A surface that sets aromatic rings and prolines among charged side chains poses a double problem: a binder must cover the nonpolar groups while compensating any polar ones it takes from water. The target here, an HTH merR-type domain-containing protein from Bacteroidota, offered such a surface to a nanobody. All structures and binding effects were computed rather than measured.

The target sequence was: MTTEINNTIHLKAYSIGELAKMYDINWRTLKKWIEPFESEVGKRRGRFYTIIQVKVIFEKLGMPSID

The starting nanobody was: QVQLVESGGGLVQAGGSLRLSCAASGFTSSRRIYWWYRQAPGKEREWVAAIDSGSGSTWYADSVKGRFTISRDNAKNTVYLQMNSLKPEDTAVYYCNVLEIRSRRRPKDYWGQGTQVTVSA

Computed backbone of the complex, before any changes:
Amino acid sequence: MTTEINNTIHLKAYSIGELAKMYDINWRTLKKWIEPFESEVGKRRGRFYTIIQVKVIFEKLGMPSID
Amino acid sequence: QVQLVESGGGLVQAGGSLRLSCAASGFTSSRRIYWWYRQAPGKEREWVAAIDSGSGSTWYADSVKGRFTISRDNAKNTVYLQMNSLKPEDTAVYYCNVLEIRSRRRPKDYWGQGTQVTVSA
């Protein structure tokens, strides 16, 4: 506990549903937050974002809650 | 307590202009993303423009590029949407949505009440 965060968010592929849960919102809300940045994030393949796409999402929207 | 107040909507002829305002108060973070969304009758709400208040970066939907400009006045905590060359297709309720980006907590969004924009032929 030398950081401001007790839990670790792993940088990996996540589904839109998983990311929405991490942000404590529904997936339609998360989709709307991402829409302006879609060219920078890239299109989802099915329900999942790749590791690189997830990194961009975290950079744009900030890190999801760990608590 | 966070508050968002939209203003500036109204009735305008095609080809005309309007400027919408979103006055924000009660935020404690310095980084926020502001969106303007719109919703026409019978349609889903769609994003129109966005601005990152920290960096000043802007994004526009293809349907409004070159016609709409989003801007900020950080001293007034206000974001504007300048809408030029308006078309009947721009008729909608316009909403301000703000995402507060917080360093130790998940981001949180807030919505305004909406302001009606009507563009007559």

With each chain numbered sequentially, binder residues 33, 35, 47, 50 and 59 gathered around target P36 and F37. In the binder's CDR3 loop, L99, I101 and D109 covered target W33 and L61, while R106 and P107 met target Y23.

In the first round, the I33E, A50D and D109Q combination, written I33->E, A50->D and D109->Q, was predicted to lose much of its affinity. The original residues had touched target F37, P36 and W33, respectively, and no reliable pose remained. Placing carboxylates against nonpolar rings may have been costly.

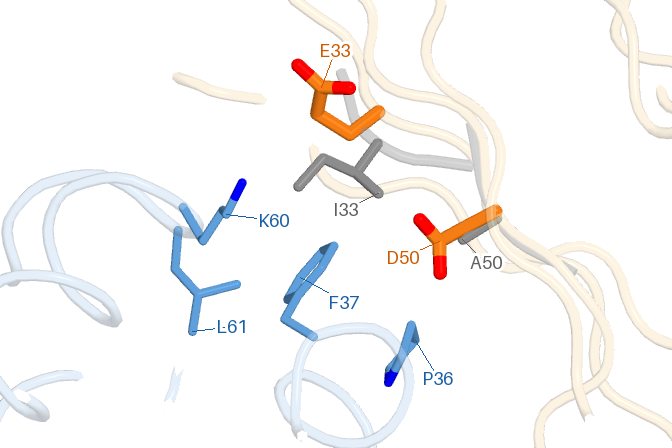
I33->E and A50->D are overlaid on the earlier pose near target P36 and F37, with old side chains gray, new ones orange and target residues blue. Throughout, dashed lines are the polar contacts of just the one model drawn; some don't hold up in repeat predictions, and the text doesn't count them.

Round two tested L99->G, R104->T and P107->S, giving a far looser predicted binder than the start. The old side chains had covered target W33, L61 and Y23 and formed a salt bridge with target E4. The variant could not be placed confidently, perhaps for lack of nonpolar surface.

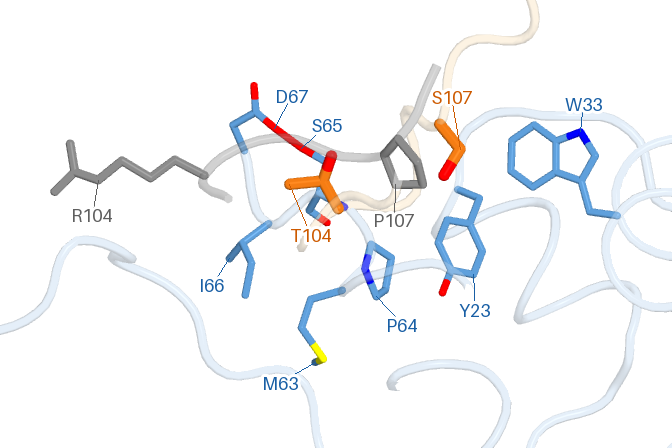
P107->S and R104->T are overlaid on the earlier pose near target Y23, W33 and S65.

The I33->L, R104->G and D109->E variant looked like a better binder in the predictions. Leucine still lay against target F37, while glycine gave up the salt bridge to target E4. The longer glutamate kept contact with target W33 and added a hydrogen bond, a plausible but unisolated source of the gain. Binder P107 also reached W33, and binder L99 left target L61. All three substitutions were carried forward.

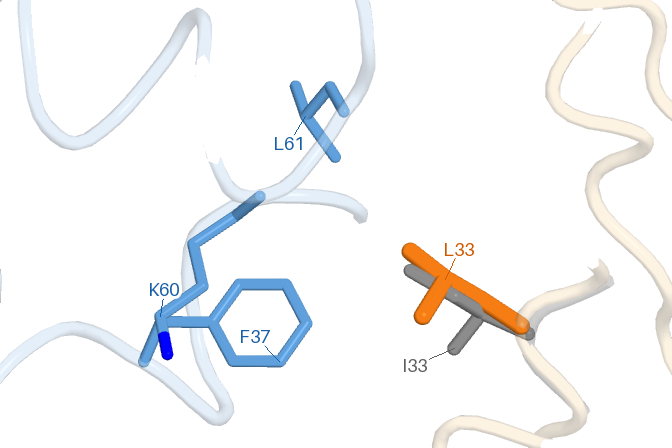
I33->L is shown with target F37, K60 and L61.

The computed effect of L99->F, I101->L and E109->H on binding was strongly negative. These positions had engaged target W33 and L61, and no dependable pose emerged. Crowding or loss of the glutamate's hydrogen bond could have been responsible.

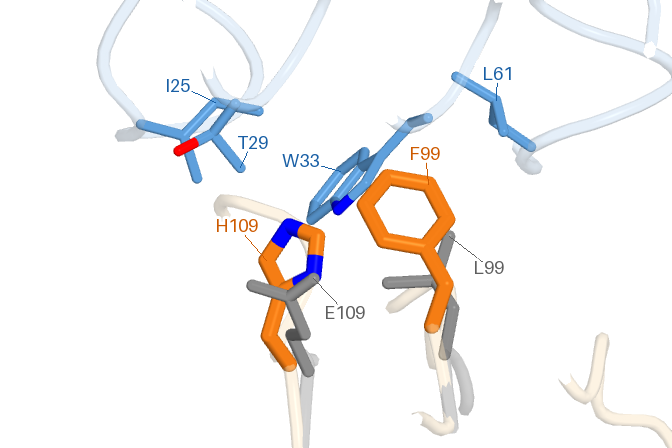
E109->H and L99->F are overlaid on the earlier pose near target T29, W33 and L61.

The W35->Y variant gained predicted affinity. Tryptophan had touched target W33, P36 and F37. Tyrosine relinquished F37 but hydrogen-bonded to the backbone of W33, suggesting that a well-placed hydroxyl was worth more here than a larger ring. The substitution was kept.

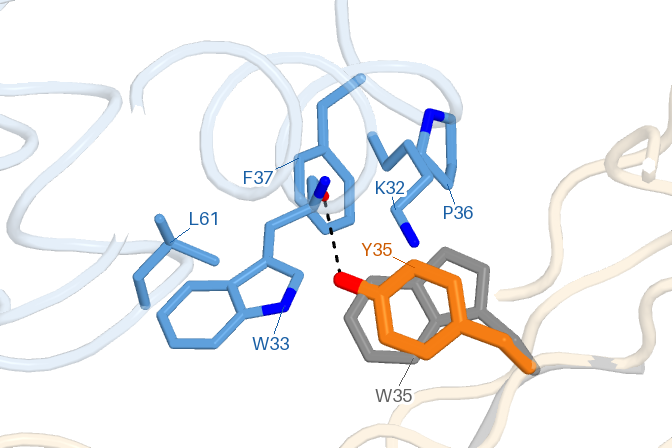
W35->Y is shown with target W33, P36 and F37.

Round six combined Y35->S, G104->L and R106->A, and modelled binding was far looser than for the best design so far. Serine lost the hydrogen bond and only grazed target P36. Alanine retained target Y23 but not D24, P64 or S65, and leucine added almost no contact. A new salt bridge from binder E109 to target K32 apparently could not compensate.

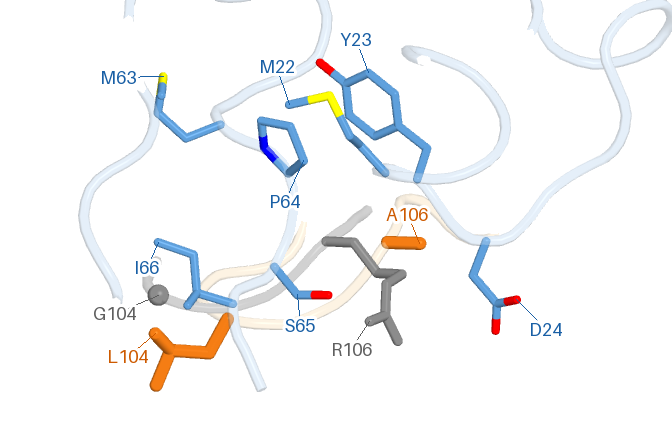
R106->A and G104->L are shown with target Y23, D24, P64 and S65.

With L33->K, Y35->W and R106->W, the modelled nanobody looked like a much worse binder. Its pose was uncertain, but the substitutions removed the tyrosine hydroxyl, put a charge where leucine had met target F37, and introduced a bulky ring where arginine had met target Y23. Any of these might have contributed.

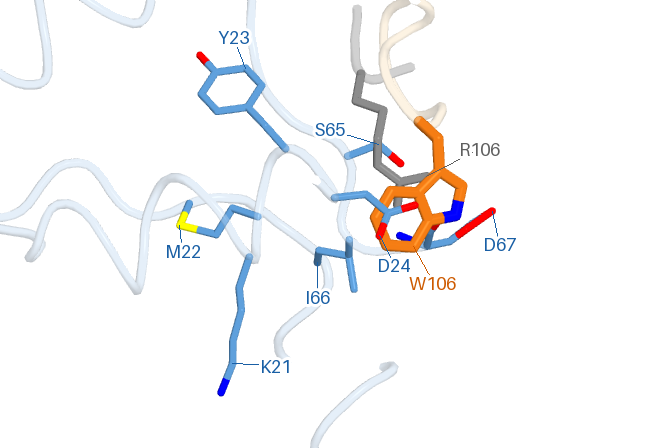
R106->W is overlaid on the earlier pose near target Y23, D24 and S65.

The predicted effect of L33->V, R106->G and E109->M on binding was roughly neutral. Valine maintained contact with target F37, and methionine lay against target W33 without the hydrogen bond. Glycine shed most of arginine's contacts, while binder L99 regained target L61. The arginine thus seemed dispensable in this combination, though gains may have masked losses. None of the substitutions was retained.

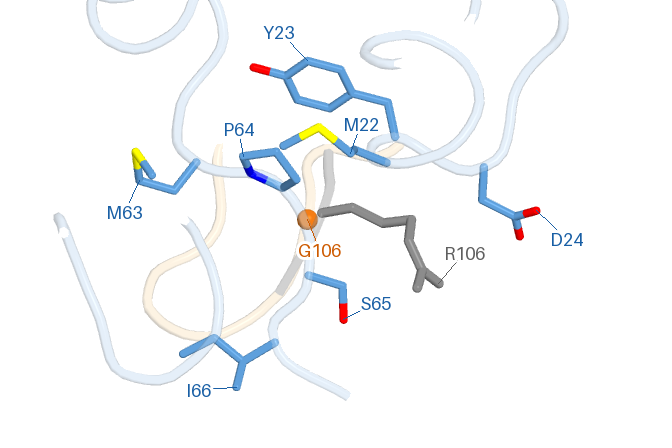
R106->G is shown with target Y23, M63, P64 and S65.

The L33->P, Y35->F and P107->F variant suffered a large loss of predicted affinity. No trustworthy pose replaced the earlier contacts with target F37, W33, P36 and Y23. Phenylalanine lacked the hydroxyl used at binder position 35, and removing one proline while adding another may have disturbed the backbone.

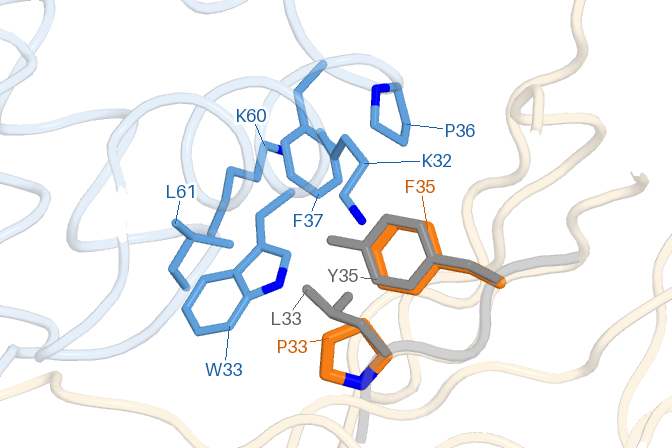
Y35->F and L33->P are overlaid on the earlier pose near target W33, P36 and F37.

Round ten examined L33->D, R105->G and R106->Q, yielding a far looser predicted binder. The nanobody adopted a different pose: position 33 moved from target F37 to I52, position 106 left the target's Y23 region for H10, and position 105 had no stable contact. A mismatch between aspartate and the phenyl ring may have encouraged the shift.

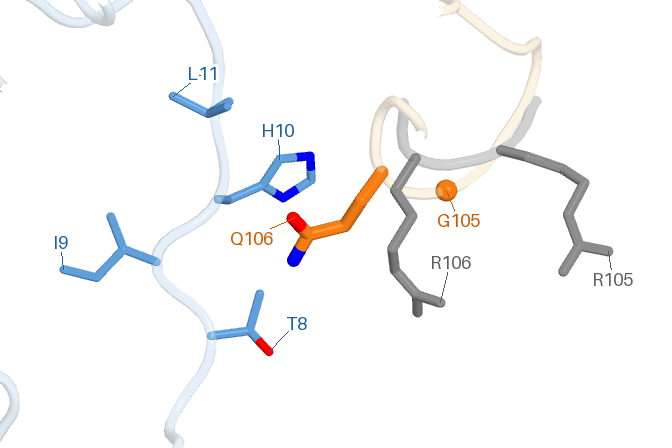
R106->Q and R105->G are shown near target I9, H10 and L11, with the old binder overlaid on the new pose.

The L33->P, L99->W and R105->T variant looked much worse in computed binding. The leucines had rested on target F37 and W33, whereas the arginine had been marginal. Without a credible pose, backbone strain from proline and crowding by tryptophan remained only possibilities.

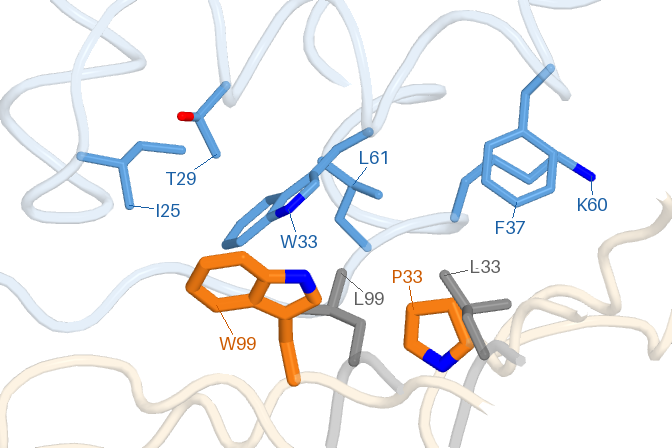
L99->W and L33->P are shown with target W33, F37 and L61.

The effect of L99->M alone on predicted binding was strongly negative. Methionine preserved contact with target W33 and even added L61, so the contacts did not explain the loss.

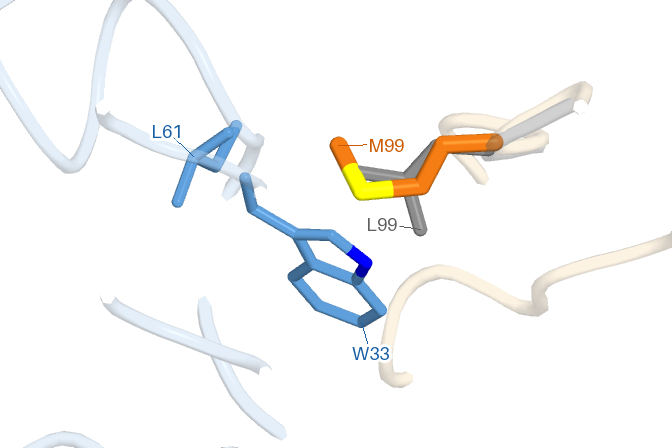
L99->M is shown with target W33 and L61.

The A50->V, L99->V and R106->N variant was predicted to gain affinity. Binder V50 reached target F37 as well as P36, and binder V99 stayed against target W33. Asparagine gave up target D24 but kept the packing on Y23, P64 and S65, and hydrogen-bonded to the backbone of M22, Y23 and S65. Its short amide, both donor and acceptor, appeared well suited to that backbone.

Elsewhere, binder Y37 and W59 gained packing against target K32 and E40, respectively, and binder E109 formed a salt bridge with K32. The credit could not be divided, and all three substitutions entered the best design so far.

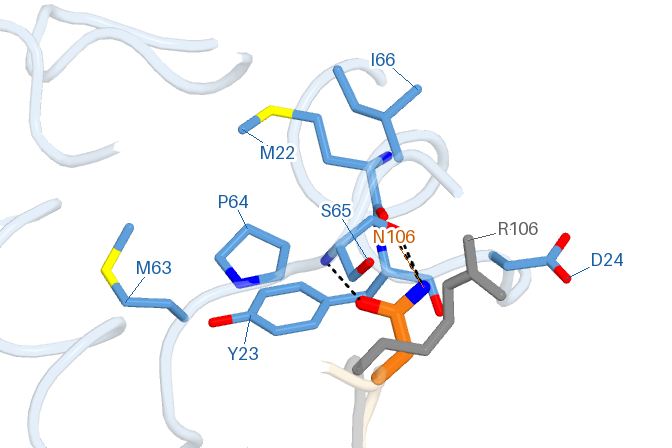
R106->N is shown with target M22, Y23, P64 and S65.

Round fourteen tested R105->G, and predicted binding was about as tight as for the best design so far. Both residues merely brushed target M63 and S65, suggesting that this side chain contributed little. Arginine stayed.

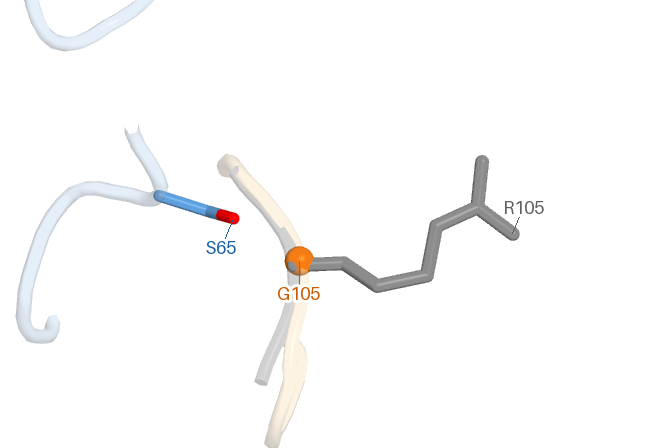
R105->G is shown with target S65.

The Y35->M, V99->G and P107->E variant looked like a far worse binder in the predictions. Each replaced residue had touched target W33, and no convincing pose was found. Stripping the cover from that ring, along with the tyrosine's hydrogen bond, was a likely cause.

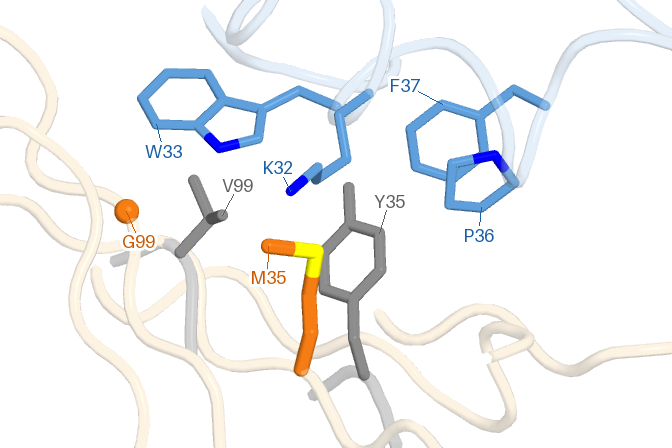
Y35->M and V99->G are overlaid on the earlier pose near target W33 and P36.

The computed effect of V99->T, N106->Q and E109->R on binding was sharply negative. The pose was unresolved, leaving only chemical inference. Threonine added polarity where valine had met target W33, glutamine may have overshot asparagine's backbone partners, and arginine reversed the charge that had paired with target K32.

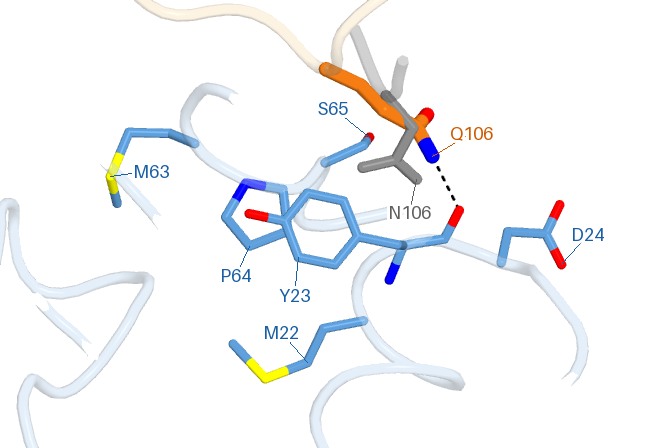
N106->Q is overlaid on the earlier pose near target M22, Y23 and S65.

The Y35->E variant lost much of its predicted affinity. Tyrosine had packed against target W33 and P36 and donated a backbone hydrogen bond, whereas glutamate made no lasting contact. Lacking both a ring and a donor, the carboxylate presumably could fill neither role.

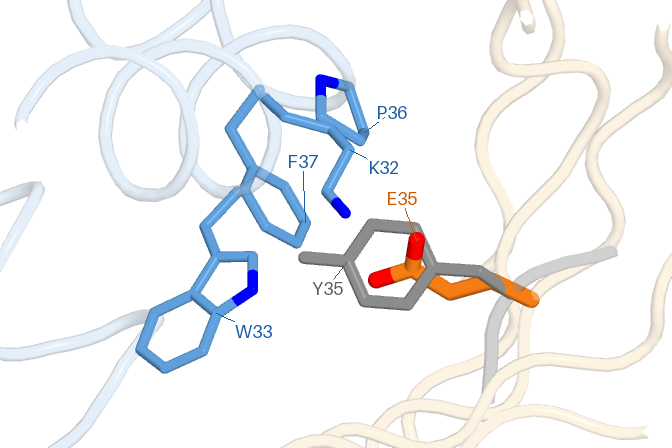
Y35->E is shown with target K32, W33, P36 and F37.

The best design overall came from round thirteen. It carried I33->L, W35->Y, A50->V, L99->V, R104->G, R106->N and D109->E, and was predicted to bind far better than the start, with a confidently modelled interface.

Its sequence was: QVQLVESGGGLVQAGGSLRLSCAASGFTSSRRLYYWYRQAPGKEREWVAVIDSGSGSTWYADSVKGRFTISRDNAKNTVYLQMNSLKPEDTAVYYCNVVEIRSGRNPKEYWGQGTQVTVSA

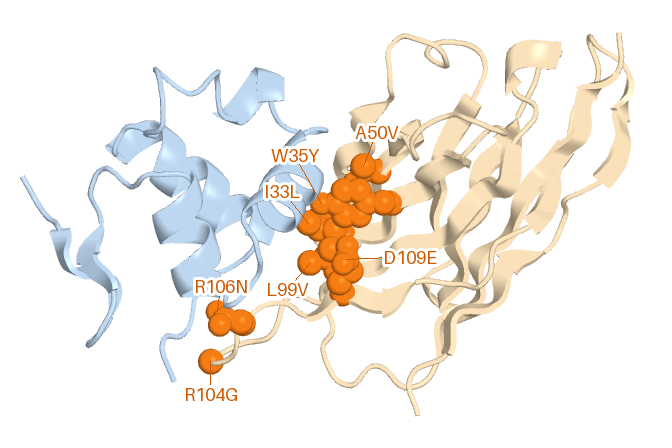
The final complex is shown with the target pale blue, the binder pale orange and the substituted side chains as orange spheres.

The predictions favored compact nonpolar side chains over the target's hydrophobic patch: binder L33 and V50 at target F37, V50 also at P36, V99 and P107 at W33, and I101 at L61. Binder R31, Y37, W47 and W59 supported the interface but were never varied. The preferred polar residues combined packing with specific bonds. Binder Y35 met the backbone of target W33, binder N106 the backbone of target M22, Y23 and S65, and binder E109 both target W33 and K32. Of these, only the tyrosine's benefit was isolated. Binder positions 104 and 105 appeared to need no large side chain.

The clearest things to avoid in the binder were glutamate at 35 and methionine at 99. Less directly, the predictions for combined substitutions argued against charge or proline at 33, glycine or large rings at 99, and replacing Y35 or P107.